Researcher: We start with an antibody Fv against a glycosyltransferase family 2 protein from unclassified Leptolyngbyaceae.

The target is: MINSLAVIVPVYGCERFIQKTLESIESSIDFFYQNYSNSAAISAEIVIVNDASPDNVEGVVDEFIQLKSSYKSIYKVVSHSKSLGAGAARNIGVKLSTGEILFFCDGDDLFLKEHIYVCYKALSREIPIQPEVTSINSIAVVKTKTKI

The starting design is: VH: EVQLQESGPSLVKPSQTLSLTCSVTGDSVTKKSWSWIRKFPGNKLEYMGYILYSGITGYHPSLKSRISITRDTSKNQYYLQLNSVTTEDTATYYCASFNGYVWGAGTTVTVSS VL: DIVLTQSPATLSVTPGDSVSLSCRASQSVQYQLHWYQQKSHESPRLLIKYATVLNSGIPSRFSGSGSGTDFTLSINSVETEDFGMYFCQQSTGNPWTFGGGTKLEIK

Modelled complex:
Amino acid sequence: MINSLAVIVPVYGCERFIQKTLESIESSIDFFYQNYSNSAAISAEIVIVNDASPDNVEGVVDEFIQLKSSYKSIYKVVSHSKSLGAGAARNIGVKLSTGEILFFCDGDDLFLKEHIYVCYKALSREIPIQPEVTSINSIAVVKTKTKI
Amino acid sequence: EVQLQESGPSLVKPSQTLSLTCSVTGDSVTKKSWSWIRKFPGNKLEYMGYILYSGITGYHPSLKSRISITRDTSKNQYYLQLNSVTTEDTATYYCASFNGYVWGAGTTVTVSS
Amino acid sequence: DIVLTQSPATLSVTPGDSVSLSCRASQSVQYQLHWYQQKSHESPRLLIKYATVLNSGIPSRFSGSGSGTDFTLSINSVETEDFGMYFCQQSTGNPWTFGGGTKLEIK
């Protein structure tokens, strides 16, 4: 049974977009909690990986998180000392996340409001994964590994 | 390689205003958010307040009536002002990045007449 | 204010021992619990963010666990350079608060 989700957000050079990106992710999480039965027990986290961005994205992210009056999601923000590229940033985000379902959103991309709801519903019915649930560059992936 | 350095008086008389400067090198003061933290005798740490990227400030409620955090982009500095100090404000004062990754060396301020 | 209670206040150990330091919050801080080390005459140094995330450059013998109200910093095989003060800090509630610290000292 899937009880957790995470959104991995690599950021680099996206200070002008990142606020809208995070707003779209929060809207998708809010829609999920409003419409998915039993969602109150499901944790959501947003893992932001700053790939040593040369712009002010770190300040924008810190401010966005600090000024929220309440949030249902858990934020994790980590920074590199030097850029390692988007693929490495995503892998770091995966390692830091505790979500069983992972979503990916670049710092200049958007989630549709329904994105998390549709993907989570499809994946929690245990397969097969619905192939196209997004109109943008986001991907939902189940963490399939673990030998216990 | 962001570096932070506190400067200001080491001794302030009761009822006066404590003014400290944090000099930022290796990055622009407007690219990040910044904090002031102090450590009292006895190793108790207090988060005094912050200035966010946009210039919005937040302060510890017990200090709100007498604290001010400001910045100067042309000097690449941010500042602490604490009015009406008492001997209970004797502490080591640190500037730090908002996210906790970088701290200054700290400056010890004694409030005594 | 969210109170963070660290225990023990002092922990005396021999290099090579493995230790655990406790931080307990007066109300849930979820995962927004961070650990700092402060050696004598030095500034605080971030060890762990978000309960479990090891900061870059921190040795892998340090680890963190917990969520909600109960948190643990673990040091596997203490080295002589590890002696000093350890503080937890929460960033869920305003004001942000620190624990009272645990002193790790040589036995």

How does it sit?

Modeller: All structures and outcomes here are computed, without experimental testing. Numbering is sequential along each chain. Binder residues are marked heavy or light, and the rest are the target's.

Heavy CDR2 lies along the target helix spanning E58 to L67, with heavy Y50 hydrogen bonding to Q66 and heavy S54 to E63. Heavy CDR1 meets the preceding loop, and heavy F98 rests against D62 and Q66. The light chain covers I74, strand residues K76 and V77, and L96.

Researcher: What about heavy Y to S at position 53, with light Y to W at position 31, Y to R at position 50 and V to I at position 53?

Modeller: Predicted binding is greatly reduced. Heavy S53 bonds to E63 but leaves G59 and V60, while light R50 trades the V77 backbone bond for one to Y75. The pose shifts, and heavy Y50 loses Q66.

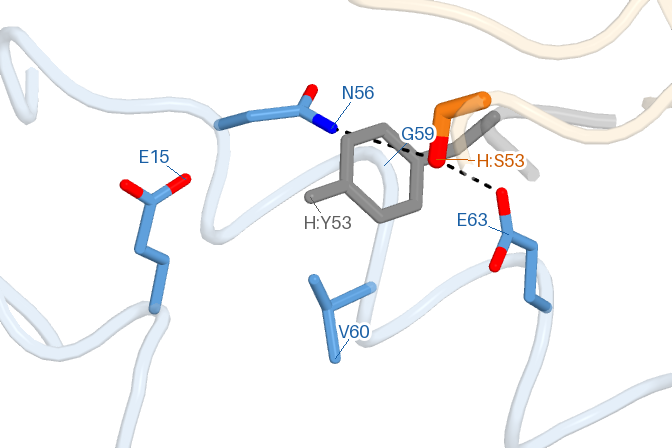
Heavy Y to S at position 53, old side chain gray and new orange, with target G59, V60 and E63 in blue. Here and below, any dashes link polar atoms that lie close in one sampled model; only those that persist from model to model count as bonds in the text.

Researcher: And light Q to H at position 30 with Y to Q at position 31?

Modeller: Predicted binding is improved, making this mutant the current lead. In CDR1, light H30 still touches I74, while light Q31 leaves I74 to pack against and hydrogen bond with K76. Its amide plausibly suits that lysine, though neither substitution is isolated.

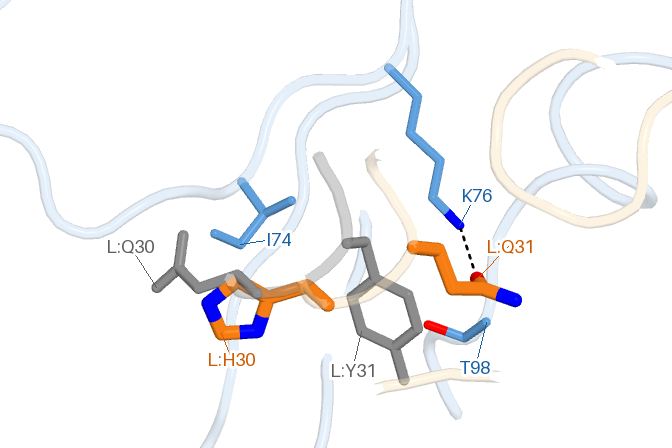
Light Q to H at position 30 and Y to Q at position 31, with target I74 and K76.

Researcher: Light H to G at position 30 and W to Y at position 96?

Modeller: The pair is expected to hurt. Light Y96 bonds to Q66, which tryptophan only grazes, but light G30 has no side chain to hold I74. That loss may outweigh the gain.

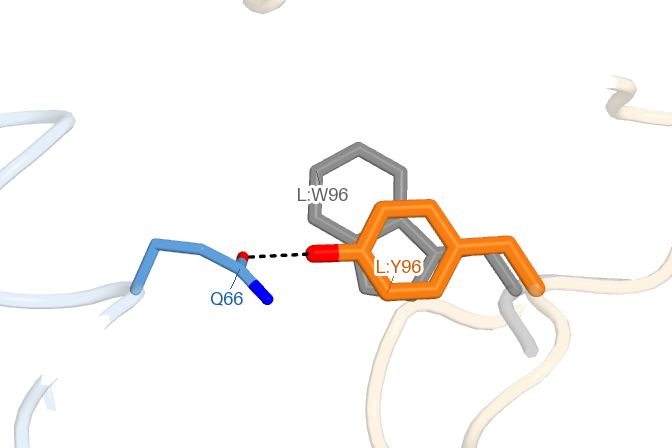
Light W to Y at position 96, with target Q66.

Researcher: Heavy L to H at position 52 and F to S at position 98?

Modeller: Predicted binding falls sharply. No reliable pose emerges, perhaps because polar groups replace hydrophobic side chains lying against the helix.

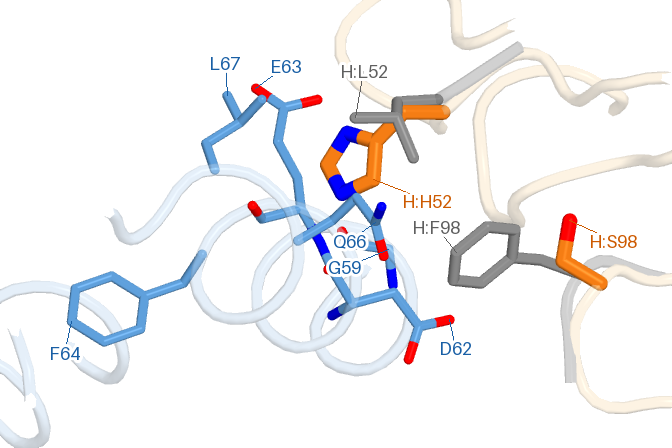
Heavy L to H at position 52 and F to S at position 98, overlaid on the earlier pose near target D62, E63 and Q66.

Researcher: Take heavy Y to E at position 53, F to L at position 98 and N to K at position 99, plus light N to Y at position 94.

Modeller: That is expected to hurt badly, and the placement is uncertain. Glutamate may be repelled by E63, where heavy Y53 packs, and the light N94 amide that bonds Q66 is gone.

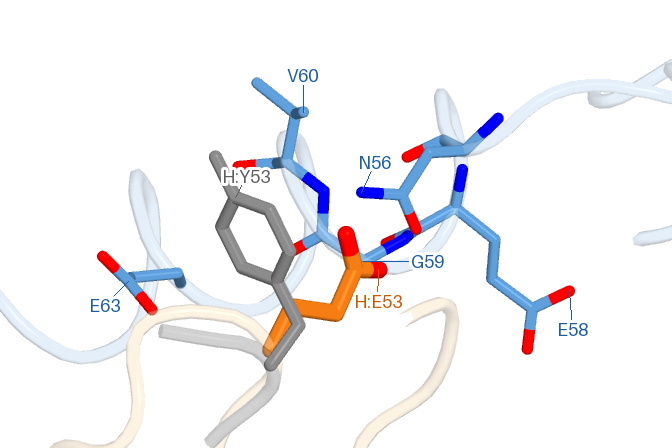
Heavy Y to E at position 53, overlaid on the earlier pose near target E58 and E63.

Researcher: How about heavy Y to K at position 53 with F to L at position 98?

Modeller: Predicted binding is essentially unchanged, so the current lead stays. Heavy K53 keeps the packing against G59, V60 and E63. Heavy L98 loosens contact with D62 and Q66, possibly offset by new heavy CDR1 bonds to N56.

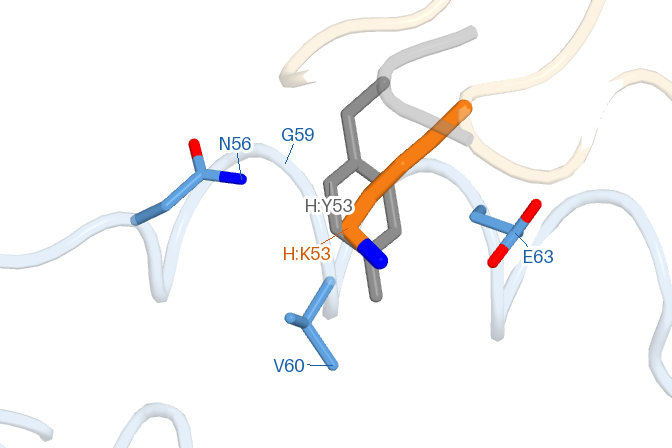
Heavy Y to K at position 53, with target G59, V60 and E63.

Researcher: Heavy S to R at position 33, Y to L at position 50 and Y to T at position 53, with light Q to N at position 32?

Modeller: Predicted binding is much reduced, with no dependable pose to explain it. Leucine cannot reproduce heavy Y50's bond to Q66, and light N32 may be too short to keep the Y75 backbone bond.

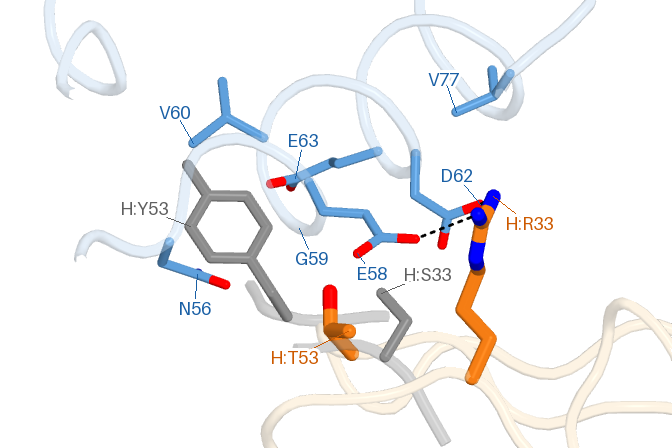
Heavy Y to T at position 53 and S to R at position 33, with target G59, D62 and E63.

Researcher: Heavy Y to D at position 53 and Y to L at position 101, with light K to P at position 49 and Y to P at position 50?

Modeller: These are expected to hurt severely, leaving the pose unresolved. Prolines where framework meets light CDR2 could distort the segment holding K76 to V78, and aspartate may repel E63.

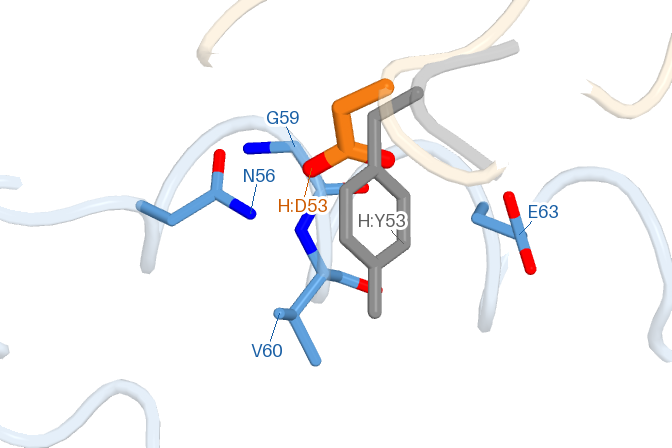
Heavy Y to D at position 53, overlaid on the earlier pose near target V60 and E63.

Researcher: Consider heavy K to R at position 32, S to E at position 33, Y to R at position 50 and I to V at position 56.

Modeller: Predicted binding drops steeply. Where serine only brushes the helix, heavy E33 presses a negative charge against D62 and E63, a likely repulsion. Heavy R32 loses E58 and heavy R50 loses the Q66 bond, while heavy V56 keeps L67.

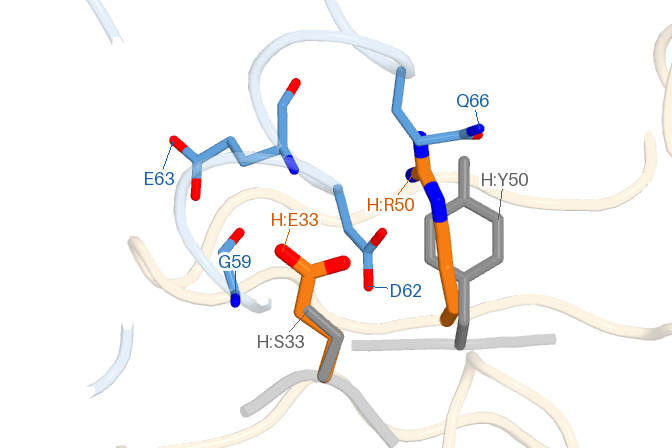
Heavy S to E at position 33 and Y to R at position 50, with target D62, E63 and Q66.

Researcher: Heavy L to A at position 52 with light Y to T at position 50?

Modeller: Predicted binding is greatly reduced. Heavy A52 loses Q66 and L67, light T50 lets go of K76 to V78, and the pose moves. Both side chains may be too small for these surfaces.

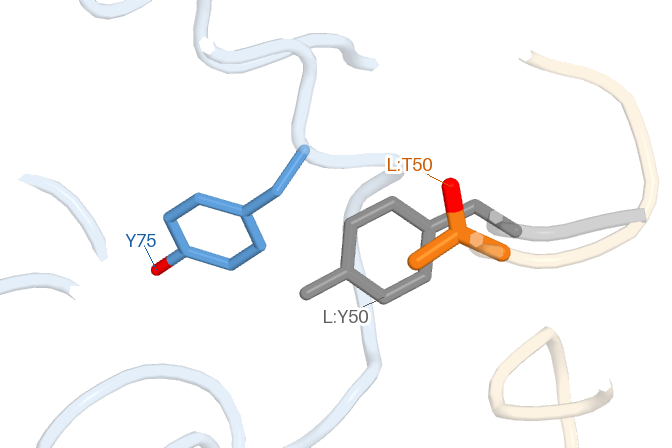
Light Y to T at position 50 near target Y75, with the old binder overlaid on the new pose.

Researcher: Heavy L to F at position 52 with light T to S at position 52?

Modeller: Predicted binding is about unchanged, and neither is kept. Heavy F52 covers E63, Q66 and L67 as leucine does, and light position 52 stays off the target. Heavy Y50 loses its Q66 bond, suggesting that bond is dispensable here.

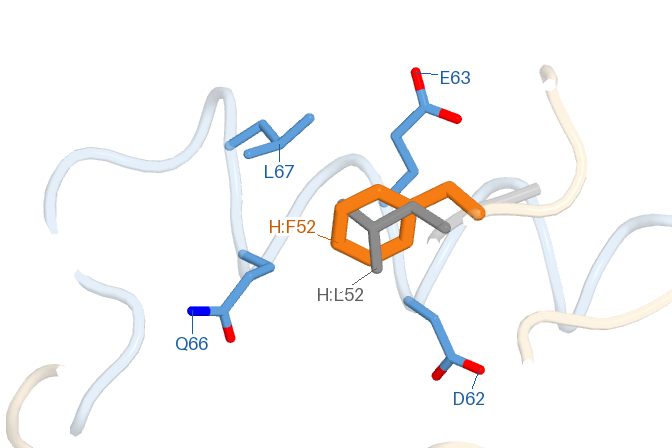
Heavy L to F at position 52, with target E63, Q66 and L67.

Researcher: Heavy F to Y at position 98, N to R at position 99 and Y to E at position 101, with light V to F at position 53?

Modeller: This mutant is expected to help and becomes the current lead. In CDR3, heavy Y98 keeps D62 and gains a Q66 hydrogen bond. Heavy R99 replaces glancing contacts with a D62 salt bridge and packing against V77, while heavy E101 makes no lasting contact. Light F53 extends the hydrophobic packing from L96 to V78. Any of these could contribute.

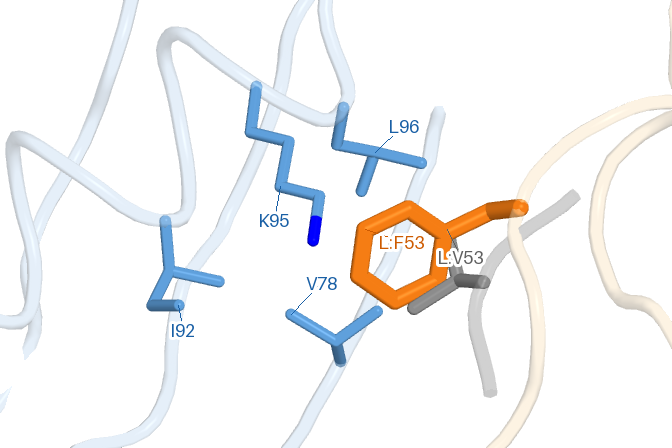
Light V to F at position 53, with target V78 and L96.

Researcher: Heavy S to D at position 33, Y to K at position 53 and Y to S at position 98, with light Y to F at position 50?

Modeller: Predicted binding is sharply reduced, and no pose is trustworthy. Possible causes include an acid near D62, the missing heavy Y98 ring, and losing light Y50's bond to V77 along with its hydroxyl.

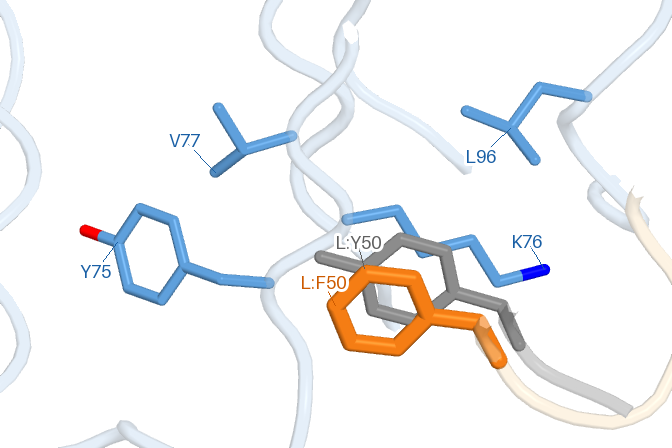
Light Y to F at position 50, overlaid on the earlier pose near target K76, V77 and L96.

Researcher: What of heavy S to T at position 33, Y to L at position 50 and Y to W at position 53, with light Y to S at position 50?

Modeller: They are expected to hurt. Heavy T33 and heavy W53 add bonds to D62 and E63, apparently too little to compensate as heavy L50 nearly leaves Q66 and light S50 loses V77 and L96.

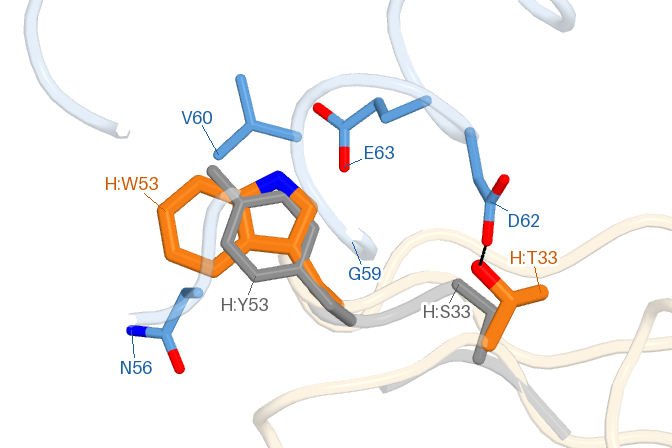
Heavy Y to W at position 53 and S to T at position 33, with target D62 and E63.

Researcher: Heavy I to V at position 56 and Y to L at position 98, with light Q to R at position 32 and F to S at position 53?

Modeller: Predicted binding is reduced. Heavy V56 retains L67, but heavy L98 loses the Q66 bond, light R32 loses the S73 backbone bond, and small, polar light S53 gives up most packing against V78 and L96.

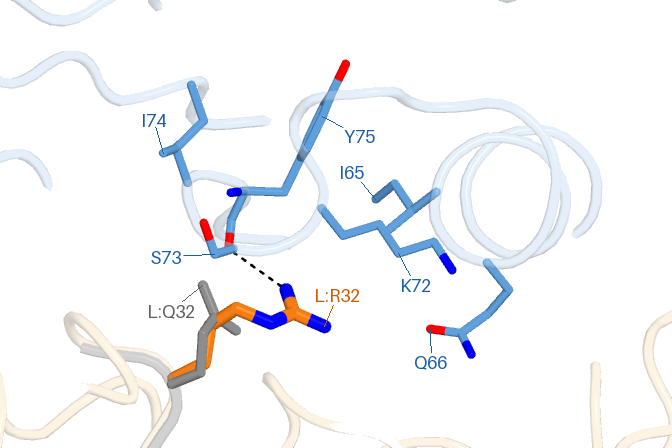
Light Q to R at position 32, with target S73 and Y75.

Researcher: Heavy S to Q at position 54 and R to P at position 99?

Modeller: That is expected to hurt. Heavy Q54 touches E63 without serine's hydrogen bond, and heavy P99 forfeits both the D62 salt bridge and the V77 contact.

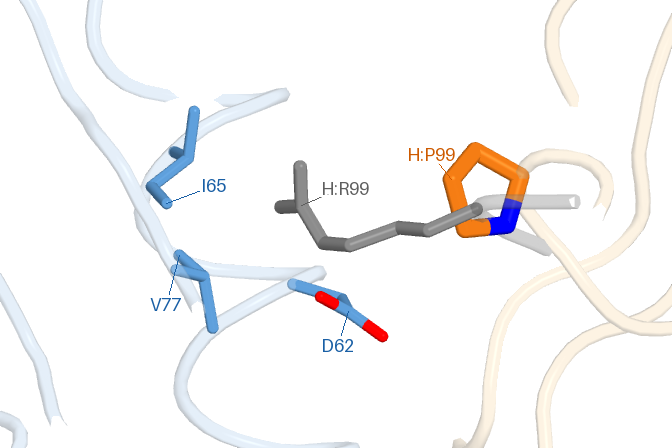
Heavy R to P at position 99, with target D62 and V77.

Researcher: Which design comes out best overall?

Modeller: The one carrying light H30, Q31 and F53 with heavy Y98, R99 and E101. Its predicted binding is improved over the start, and its interface is confidently modelled.

Its sequence is: VH: EVQLQESGPSLVKPSQTLSLTCSVTGDSVTKKSWSWIRKFPGNKLEYMGYILYSGITGYHPSLKSRISITRDTSKNQYYLQLNSVTTEDTATYYCASYRGEVWGAGTTVTVSS VL: DIVLTQSPATLSVTPGDSVSLSCRASQSVHQQLHWYQQKSHESPRLLIKYATFLNSGIPSRFSGSGSGTDFTLSINSVETEDFGMYFCQQSTGNPWTFGGGTKLEIK

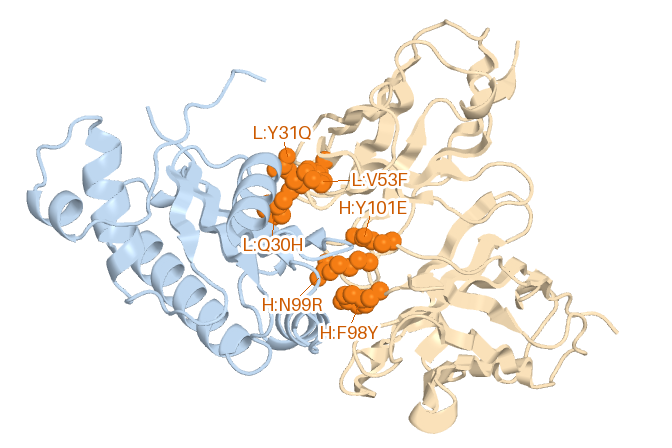
The final complex, target pale blue and binder pale orange, with side chains differing from the start as orange spheres.

Researcher: What does this target want from a binder?

Modeller: Along the acidic helix, the predictions favor leucine or phenylalanine at heavy 52, hydrogen bonding from heavy Y50, S54 and Y98, and a positive heavy R99 facing D62. Heavy 53 accommodates tyrosine or, in one combination, lysine. Around the strand, they favor polar light H30, Q31 and Q32, with aromatic light Y50 and F53 covering K76, V78 and L96.

They disfavor mutants with acids at heavy 33 or 53, small side chains at heavy 52, heavy 98 or light 50, or prolines at contact positions. The substitutions come in groups, so each single-position preference remains an inference.